Edits to a nanobody against 6-carboxy-5,6,7,8-tetrahydropterin synthase

The target, 6-carboxy-5,6,7,8-tetrahydropterin synthase: MYTVRKRLEISASHRLSLSYASKCENLHGHNWIVIVWCRSKQLNPDGMVVDFAHVKRMIQEKLDHKNLNEVLSFNPTAENIAKWICDQIPQCFKVMVQESENNIAWYEEDK

The starting nanobody, numbered sequentially along the chain: DVQLVESGGGLVQPGGSLRLSCAASESISGIIGMAWYRQGPGEQRELVAVIYGEELASYADSVKGRFTISRDNAKNMVYLLMSNLRPEDTAVYYCNRKINGPWGQGTQVTVSS

Folding the sequences together gives this model.
Amino acid sequence: MYTVRKRLEISASHRLSLSYASKCENLHGHNWIVIVWCRSKQLNPDGMVVDFAHVKRMIQEKLDHKNLNEVLSFNPTAENIAKWICDQIPQCFKVMVQESENNIAWYEEDK
Amino acid sequence: DVQLVESGGGLVQPGGSLRLSCAASESISGIIGMAWYRQGPGEQRELVAVIYGEELASYADSVKGRFTISRDNAKNMVYLLMSNLRPEDTAVYYCNRKINGPWGQGTQVTVSS
Repeated sequence: MYTVRKRLEISASHRLSLSYASKCENLHGHNWIVIVWCRSKQLNPDGMVVDFAHVKRMIQEKLDHKNLNEVLSFNPTAENIAKWICDQIPQCFKVMVQESENNIAWYEEDK
Repeated sequence: DVQLVESGGGLVQPGGSLRLSCAASESISGIIGMAWYRQGPGEQRELVAVIYGEELASYADSVKGRFTISRDNAKNMVYLLMSNLRPEDTAVYYCNRKINGPWGQGTQVTVSS
């Protein structure tokens, strides 16, 4: 089983829908750090688990320099974004999303 | 969850071709990566091909140059064109976003020697 990790950065704004009043309900921006973990028993013809140039391009084209509420169909919490990113990459099993140095979320598929 | 239904499998001779289809119950235009998997007799399910968007395809080494993945977001369809089929390509083929499921019935491809 091969495992690889890739880091990418997203500059994006979002606001959250909460059951209580919060400053997070106002549009605000972050420089997001995203780490993805992918695994496969087999490598592609180029000797890779996944072509990260393809993955990075597609994720950044969707999210980078965007208002996440306009491009995603769900409440864009760090947790929901982590799961969404994981769901976009067939070989991915774990995602970390950091919206700020003190706000980090993880999503990991069950084994 | 998007429901995915595979079709187009069958019995073919070695060297033959088949086109597999995957119909989605909902729009797939917002889904970045779509994939085909296969499971041969007594084997674990393996990734065969992946497509990101409509243009960026990657393949398992075992099918390189023989299989082509494509998708038509307007029709909510994913395809696998299989050419120059070999007996070792005999498997149930599945369309999915993720290896962990949920899995449909798949479509059986049998390459008779």

All structures and outcomes here were computed, not measured, and real binding may differ.

The V50L mutant was predicted to lose much of its affinity for the target. In the starting design, our baseline, Val50 of CDR2 rested against Pro90 in a target loop. With leucine there, the model could no longer place the nanobody with confidence. The edit adds only a methylene and moves the branch point, so I suspect the fit against the proline is tight.

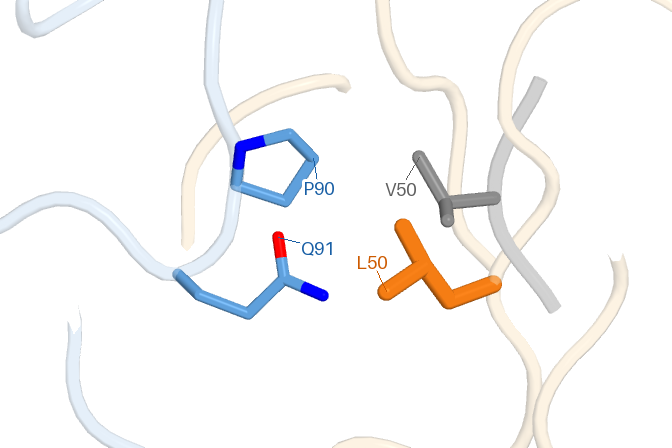
V50L beside target Pro90 and Gln91, with the old side chain in gray, the new one in orange and target residues in blue. The close-ups each come from a single predicted structure, whose polar contacts are dashed; the text counts only contacts that most of the models share.

Following A57S, the complex showed essentially unchanged predicted binding, and the baseline stood. Ala57 in CDR2 only grazed the target's His54, and serine did the same. A hydroxyl at the rim, without a partner, apparently mattered little.

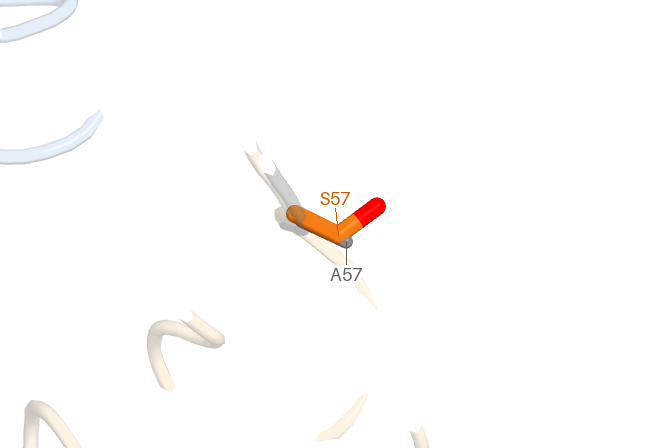
A57S, with no target residue near enough to be drawn.

The double edit I32S+Y59I gave what was likely a far poorer binder, with no reliable docking arrangement. Ile32 in CDR1 had lain against the target's helical residues Met58, Trp84 and Gln88, with a backbone hydrogen bond to the last, whereas Tyr59 in CDR2 merely brushed target Asn44 and Pro45. Stripping the hydrophobic side chain from position 32 is the more obvious suspect, but the two edits were not separated.

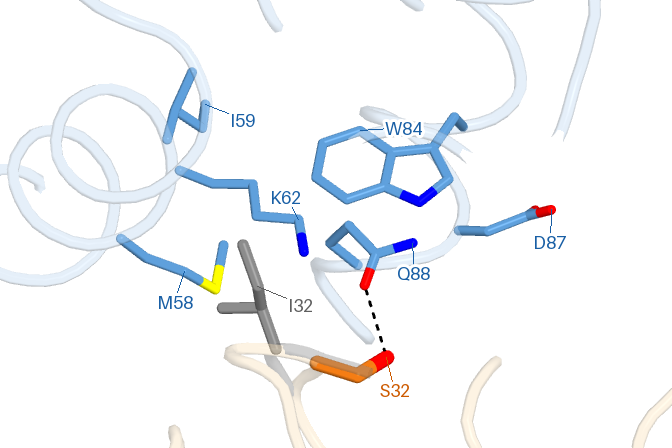
I32S among target Met58, Ile59, Trp84 and Gln88.

According to the model, S58D probably raised affinity, and this mutant became the baseline. Ser58 in CDR2 had hardly reached the target's Asn44, but aspartate packed against it and formed a hydrogen bond, as suits a carboxylate facing an amide. The binder's framework Asp61 also gained a backbone-to-backbone hydrogen bond with target Leu43, and its Leu56 picked up target Arg57. The new side chain seems to have helped settle the nanobody against the Lys41 to Pro45 loop.

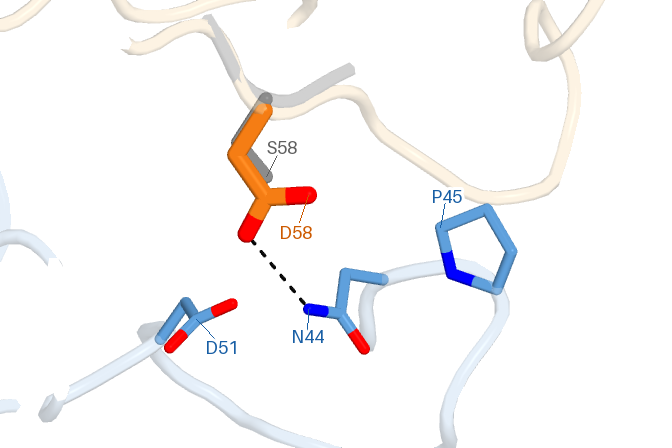
S58D near target Asn44, Pro45 and Asp51.

The L56F mutant was predicted to gain affinity and was carried forward. Leu56 in CDR2 had lain along the target helix, touching His54, Arg57 and Met58. Phenylalanine kept His54 and exchanged the others for Asp51. Meanwhile binder Tyr52 took up target Met58, binder Ala60 met Gln42, and binder Ile32 lost Trp84. A flat ring is a reasonable neighbor for histidine, but with so much rearranged, the gain may have come from the overall seating.

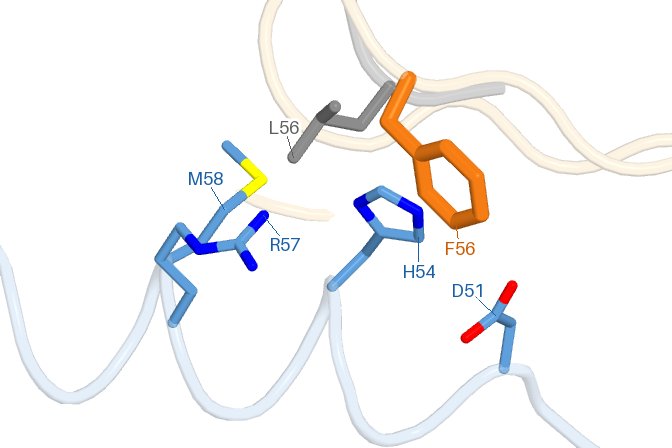
L56F beside target Asp51, His54, Arg57 and Met58.

After Y52V, modelled binding was severely impaired, and the edit was dropped. Tyr52 in CDR2 had packed against the target's Val55, Met58 and Pro90 and hydrogen-bonded to Gln91. The valine mutant had no trustworthy pose to inspect. Presumably a short, beta-branched side chain could not reach far enough into this largely hydrophobic patch.

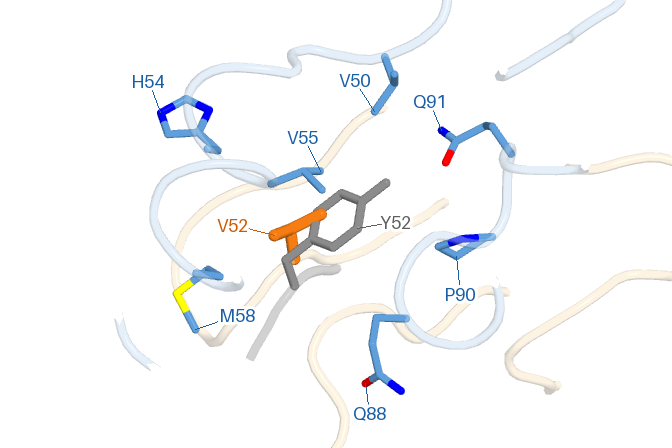
Y52V facing target His54, Val55, Met58, Pro90 and Gln91.

With R97M the nanobody was likely a poorer binder than the baseline. Arg97 in CDR3 had leaned on the target's Asp87 and hydrogen-bonded to its backbone. Methionine, which has no side-chain donor, made no lasting contact. Binder Lys98 gained packing on Pro90, but binder Asn100 lost its hydrogen bonds to target Glu109 and the Asp110 backbone, suggesting that the arginine helped position the rest of CDR3.

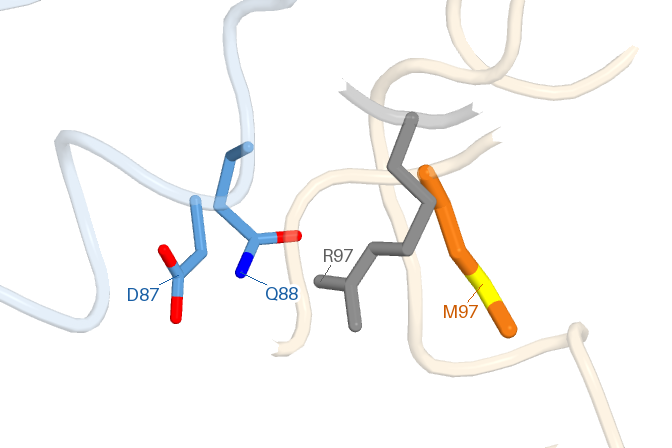
R97M next to target Asp87 and Gln88.

In the model, I32F+D58Y probably lowered affinity sharply, and the whole nanobody shifted on the target. Binder Ile32 had contacted Met58, Ile59 and Gln88, while Phe32 lay on His54, Val55 and Met58 and lacked the backbone bond to Gln88. Binder Tyr58 still touched Asn44, but without the hydrogen bond. Although binder Tyr52 found new contacts, the framework residues Gln44, Glu46 and Leu47 lost theirs with target Lys41, Gln42 and Gln91, respectively. Either large ring, or both, could have forced the move.

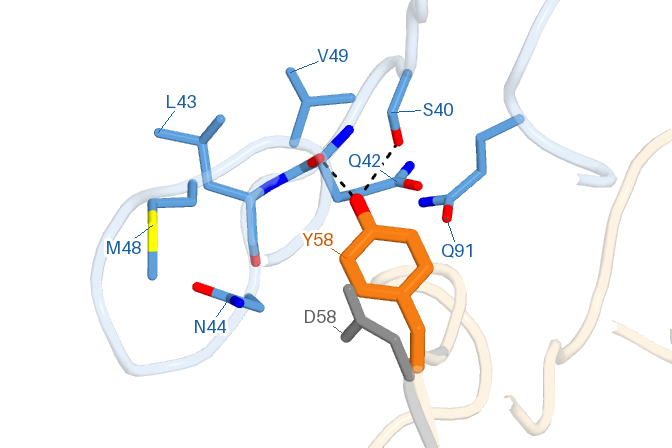
D58Y, with the old binder laid onto the new pose, near target Gln42, Leu43, Asn44 and Gln91.

The D58T mutant was expected to lose affinity, so aspartate stayed. Threonine, like the original serine, scarcely reached the target's Asn44. The hydrogen bond disappeared, along with binder Asp61's backbone bond to Leu43 and binder Ala60's contact with Gln42. This largely undid what S58D had brought, which argues that a small hydroxyl side chain cannot replace the carboxylate.

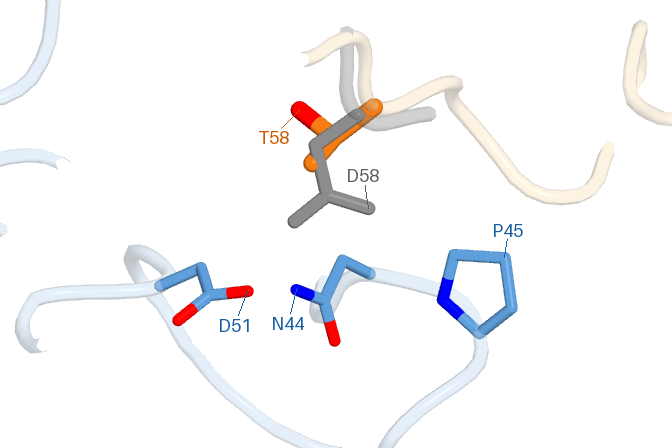
D58T near target Asn44, Pro45 and Asp51.

Following Y52L, the complex showed improved predicted binding, and this became the baseline. Leucine packed on the target's His54 and Val55, giving up the tyrosine's contacts with Met58 and Pro90 and its hydrogen bond to Gln91. Binder Phe56 moved off Asp51 onto Arg57 and Met58, while binder Ile32 lost Ile59 and binder Ala60 lost Gln42. Evidently neither the ring nor the hydroxyl was required. Set beside valine, the result suggests that position 52 needs hydrophobic reach, which leucine may supply while letting its neighbor lie along the helix.

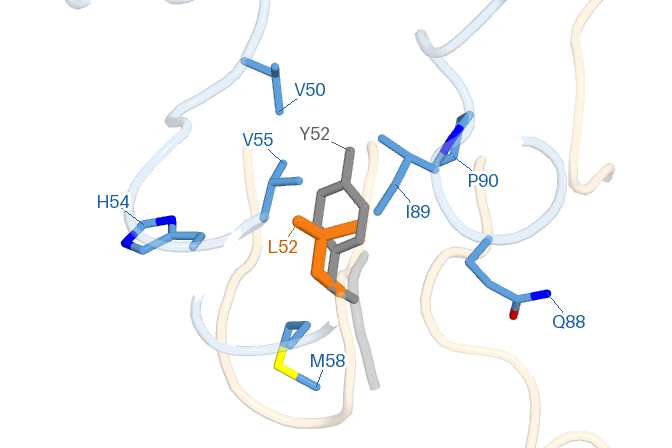
Y52L facing target His54, Val55, Met58 and Pro90.

S29D+D58Y in the binder likely made it a much poorer partner than the baseline. Position 29 in CDR1 had no stable contact as either serine or aspartate. Tyr58 abandoned Asn44 for the target's Val50, Asp51 and His54, hydrogen-bonding to the histidine, and binder Leu52 lost its hold on His54 and Val55. The tyrosine seems to have competed with the leucine for the same surface. Both mutants carrying it fared badly, though each had a second edit, so the blame is not certain.

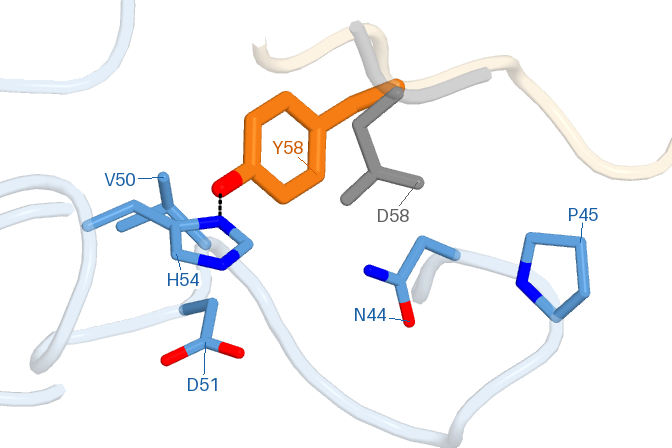
D58Y among target Asn44, Val50, Asp51 and His54.

By the model's estimate, G30A probably did not alter affinity, and it was not kept. Glycine and alanine at this CDR1 position both just skimmed the target's Gln88. There appeared to be room for a methyl group but little for it to do.

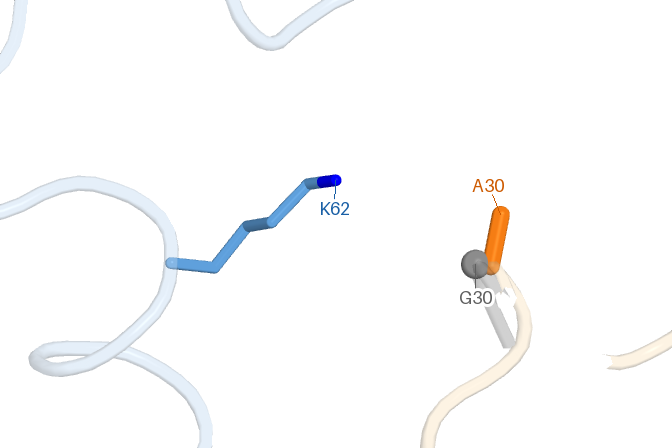
G30A with target Lys62 nearby.

The K98T mutant was predicted to suffer a large loss of affinity. Lys98 in CDR3 had hydrogen-bonded to the target backbone at Cys86, Ile89 and Cys92, packed on Asp87 and formed a salt bridge with Glu109. Threonine kept only a glancing contact with Glu109. Backbone carbonyls at the end of a helix, with a carboxylate close by, make a natural site for an ammonium group, and threonine has neither the length nor the charge to use it.

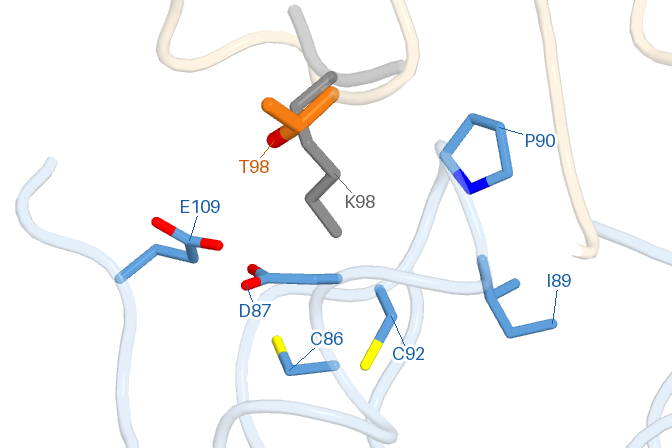
K98T with target Cys86, Asp87, Ile89, Cys92 and Glu109.

After the reversion F56L, computed binding was about the same, and phenylalanine remained in the baseline. Leucine kept the target's His54 and Met58 and let go of Arg57. The ring's earlier advantage had been seen with Tyr52 in the binder, so it may have depended on that neighbor. Alongside Leu52, either hydrophobic residue served.

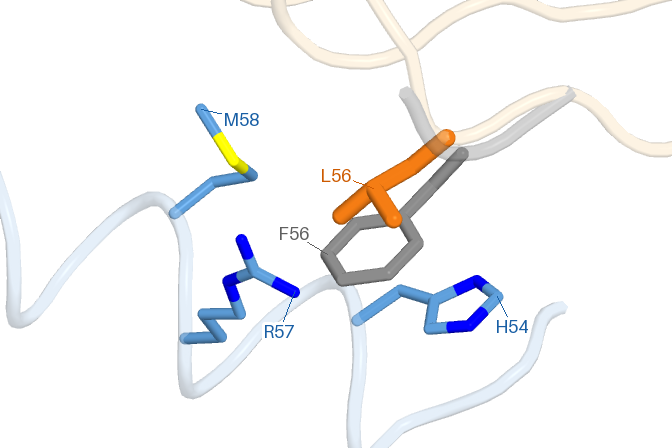
F56L against target His54, Arg57 and Met58.

R97H+K98R gave what was likely a weaker binder than the baseline. His97 preserved the hydrogen bond to the target's Asp87 backbone. Arg98 formed a salt bridge with Asp87, but lost the lysine's backbone hydrogen bonds and its pairing with Glu109, and came close to the positive charge of target Lys83. Binder Ile99 gained contacts with Arg39 and Pro90, while binder Asn100 lost Glu109. My reading is that the broad guanidinium did not fit the lysine's site, although the histidine may also have contributed.

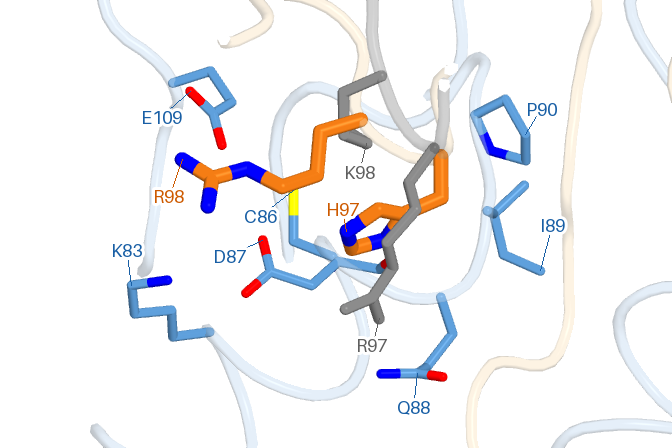
K98R and R97H near target Lys83, Cys86, Asp87, Ile89 and Glu109.

The model indicated that A57P+Y59H probably boosted affinity, and both edits were kept. Binder position 57 had no persistent contact before or after, and His59 only brushed target Leu43, Asn44 and Pro45, much as tyrosine had brushed the latter two. The other change, binder Glu55 approaching target Glu61, should if anything be unfavorable. The contacts therefore do not explain the gain. Proline might stiffen CDR2, but neither edit was tried alone.

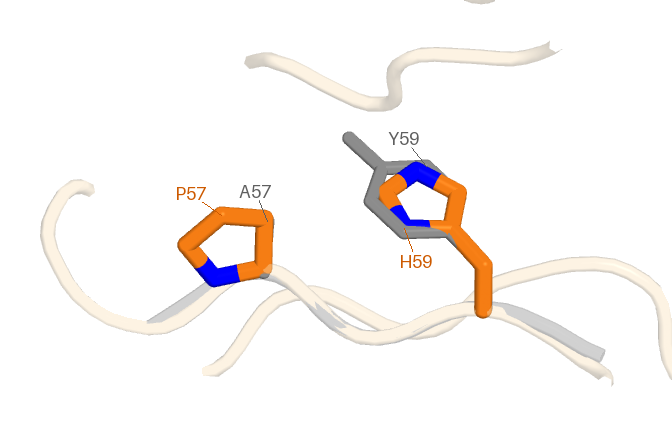
Y59H and A57P, with no target residue close enough to be drawn.

That mutant was the best overall, with a confidently modelled interface and far better predicted binding than the start. It carried Y52L+L56F+A57P+S58D+Y59H, all in CDR2.

Its sequence: DVQLVESGGGLVQPGGSLRLSCAASESISGIIGMAWYRQGPGEQRELVAVILGEEFPDHADSVKGRFTISRDNAKNMVYLLMSNLRPEDTAVYYCNRKINGPWGQGTQVTVSS

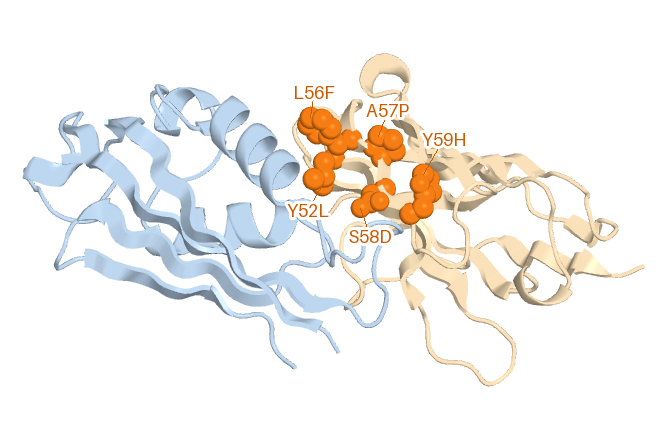
The final complex, with the target in pale blue, the binder in pale orange and the side chains that differ from the start as orange spheres.

For this target, the predictions favor a hydrophobic center with well-placed polar anchors around it. In the center, they favor keeping binder Val50 against target Pro90 and Ile32 against Met58, Ile59 and Gln88, with leucine at 52 and phenylalanine or leucine at 56 along the His54 to Met58 helix. On the flanks, they favor binder Asp58 paired with target Asn44, a hydrogen-bond donor such as Arg97 for the Asp87 backbone, and above all Lys98 for the carbonyls near Cys86 and the charge of Glu109. Binder Pro57 and His59 were favored as a pair, for unclear reasons.

The predictions argue against enlarging binder position 50, cutting 52 down to valine, putting threonine at 58 or 98, and removing the donor at 97. Less certainly, because these came in double mutants, they disfavor serine or phenylalanine at 32, tyrosine at 58 and arginine at 98. Small edits at the rim, such as alanine at 30 or serine at 57, can be expected to do little.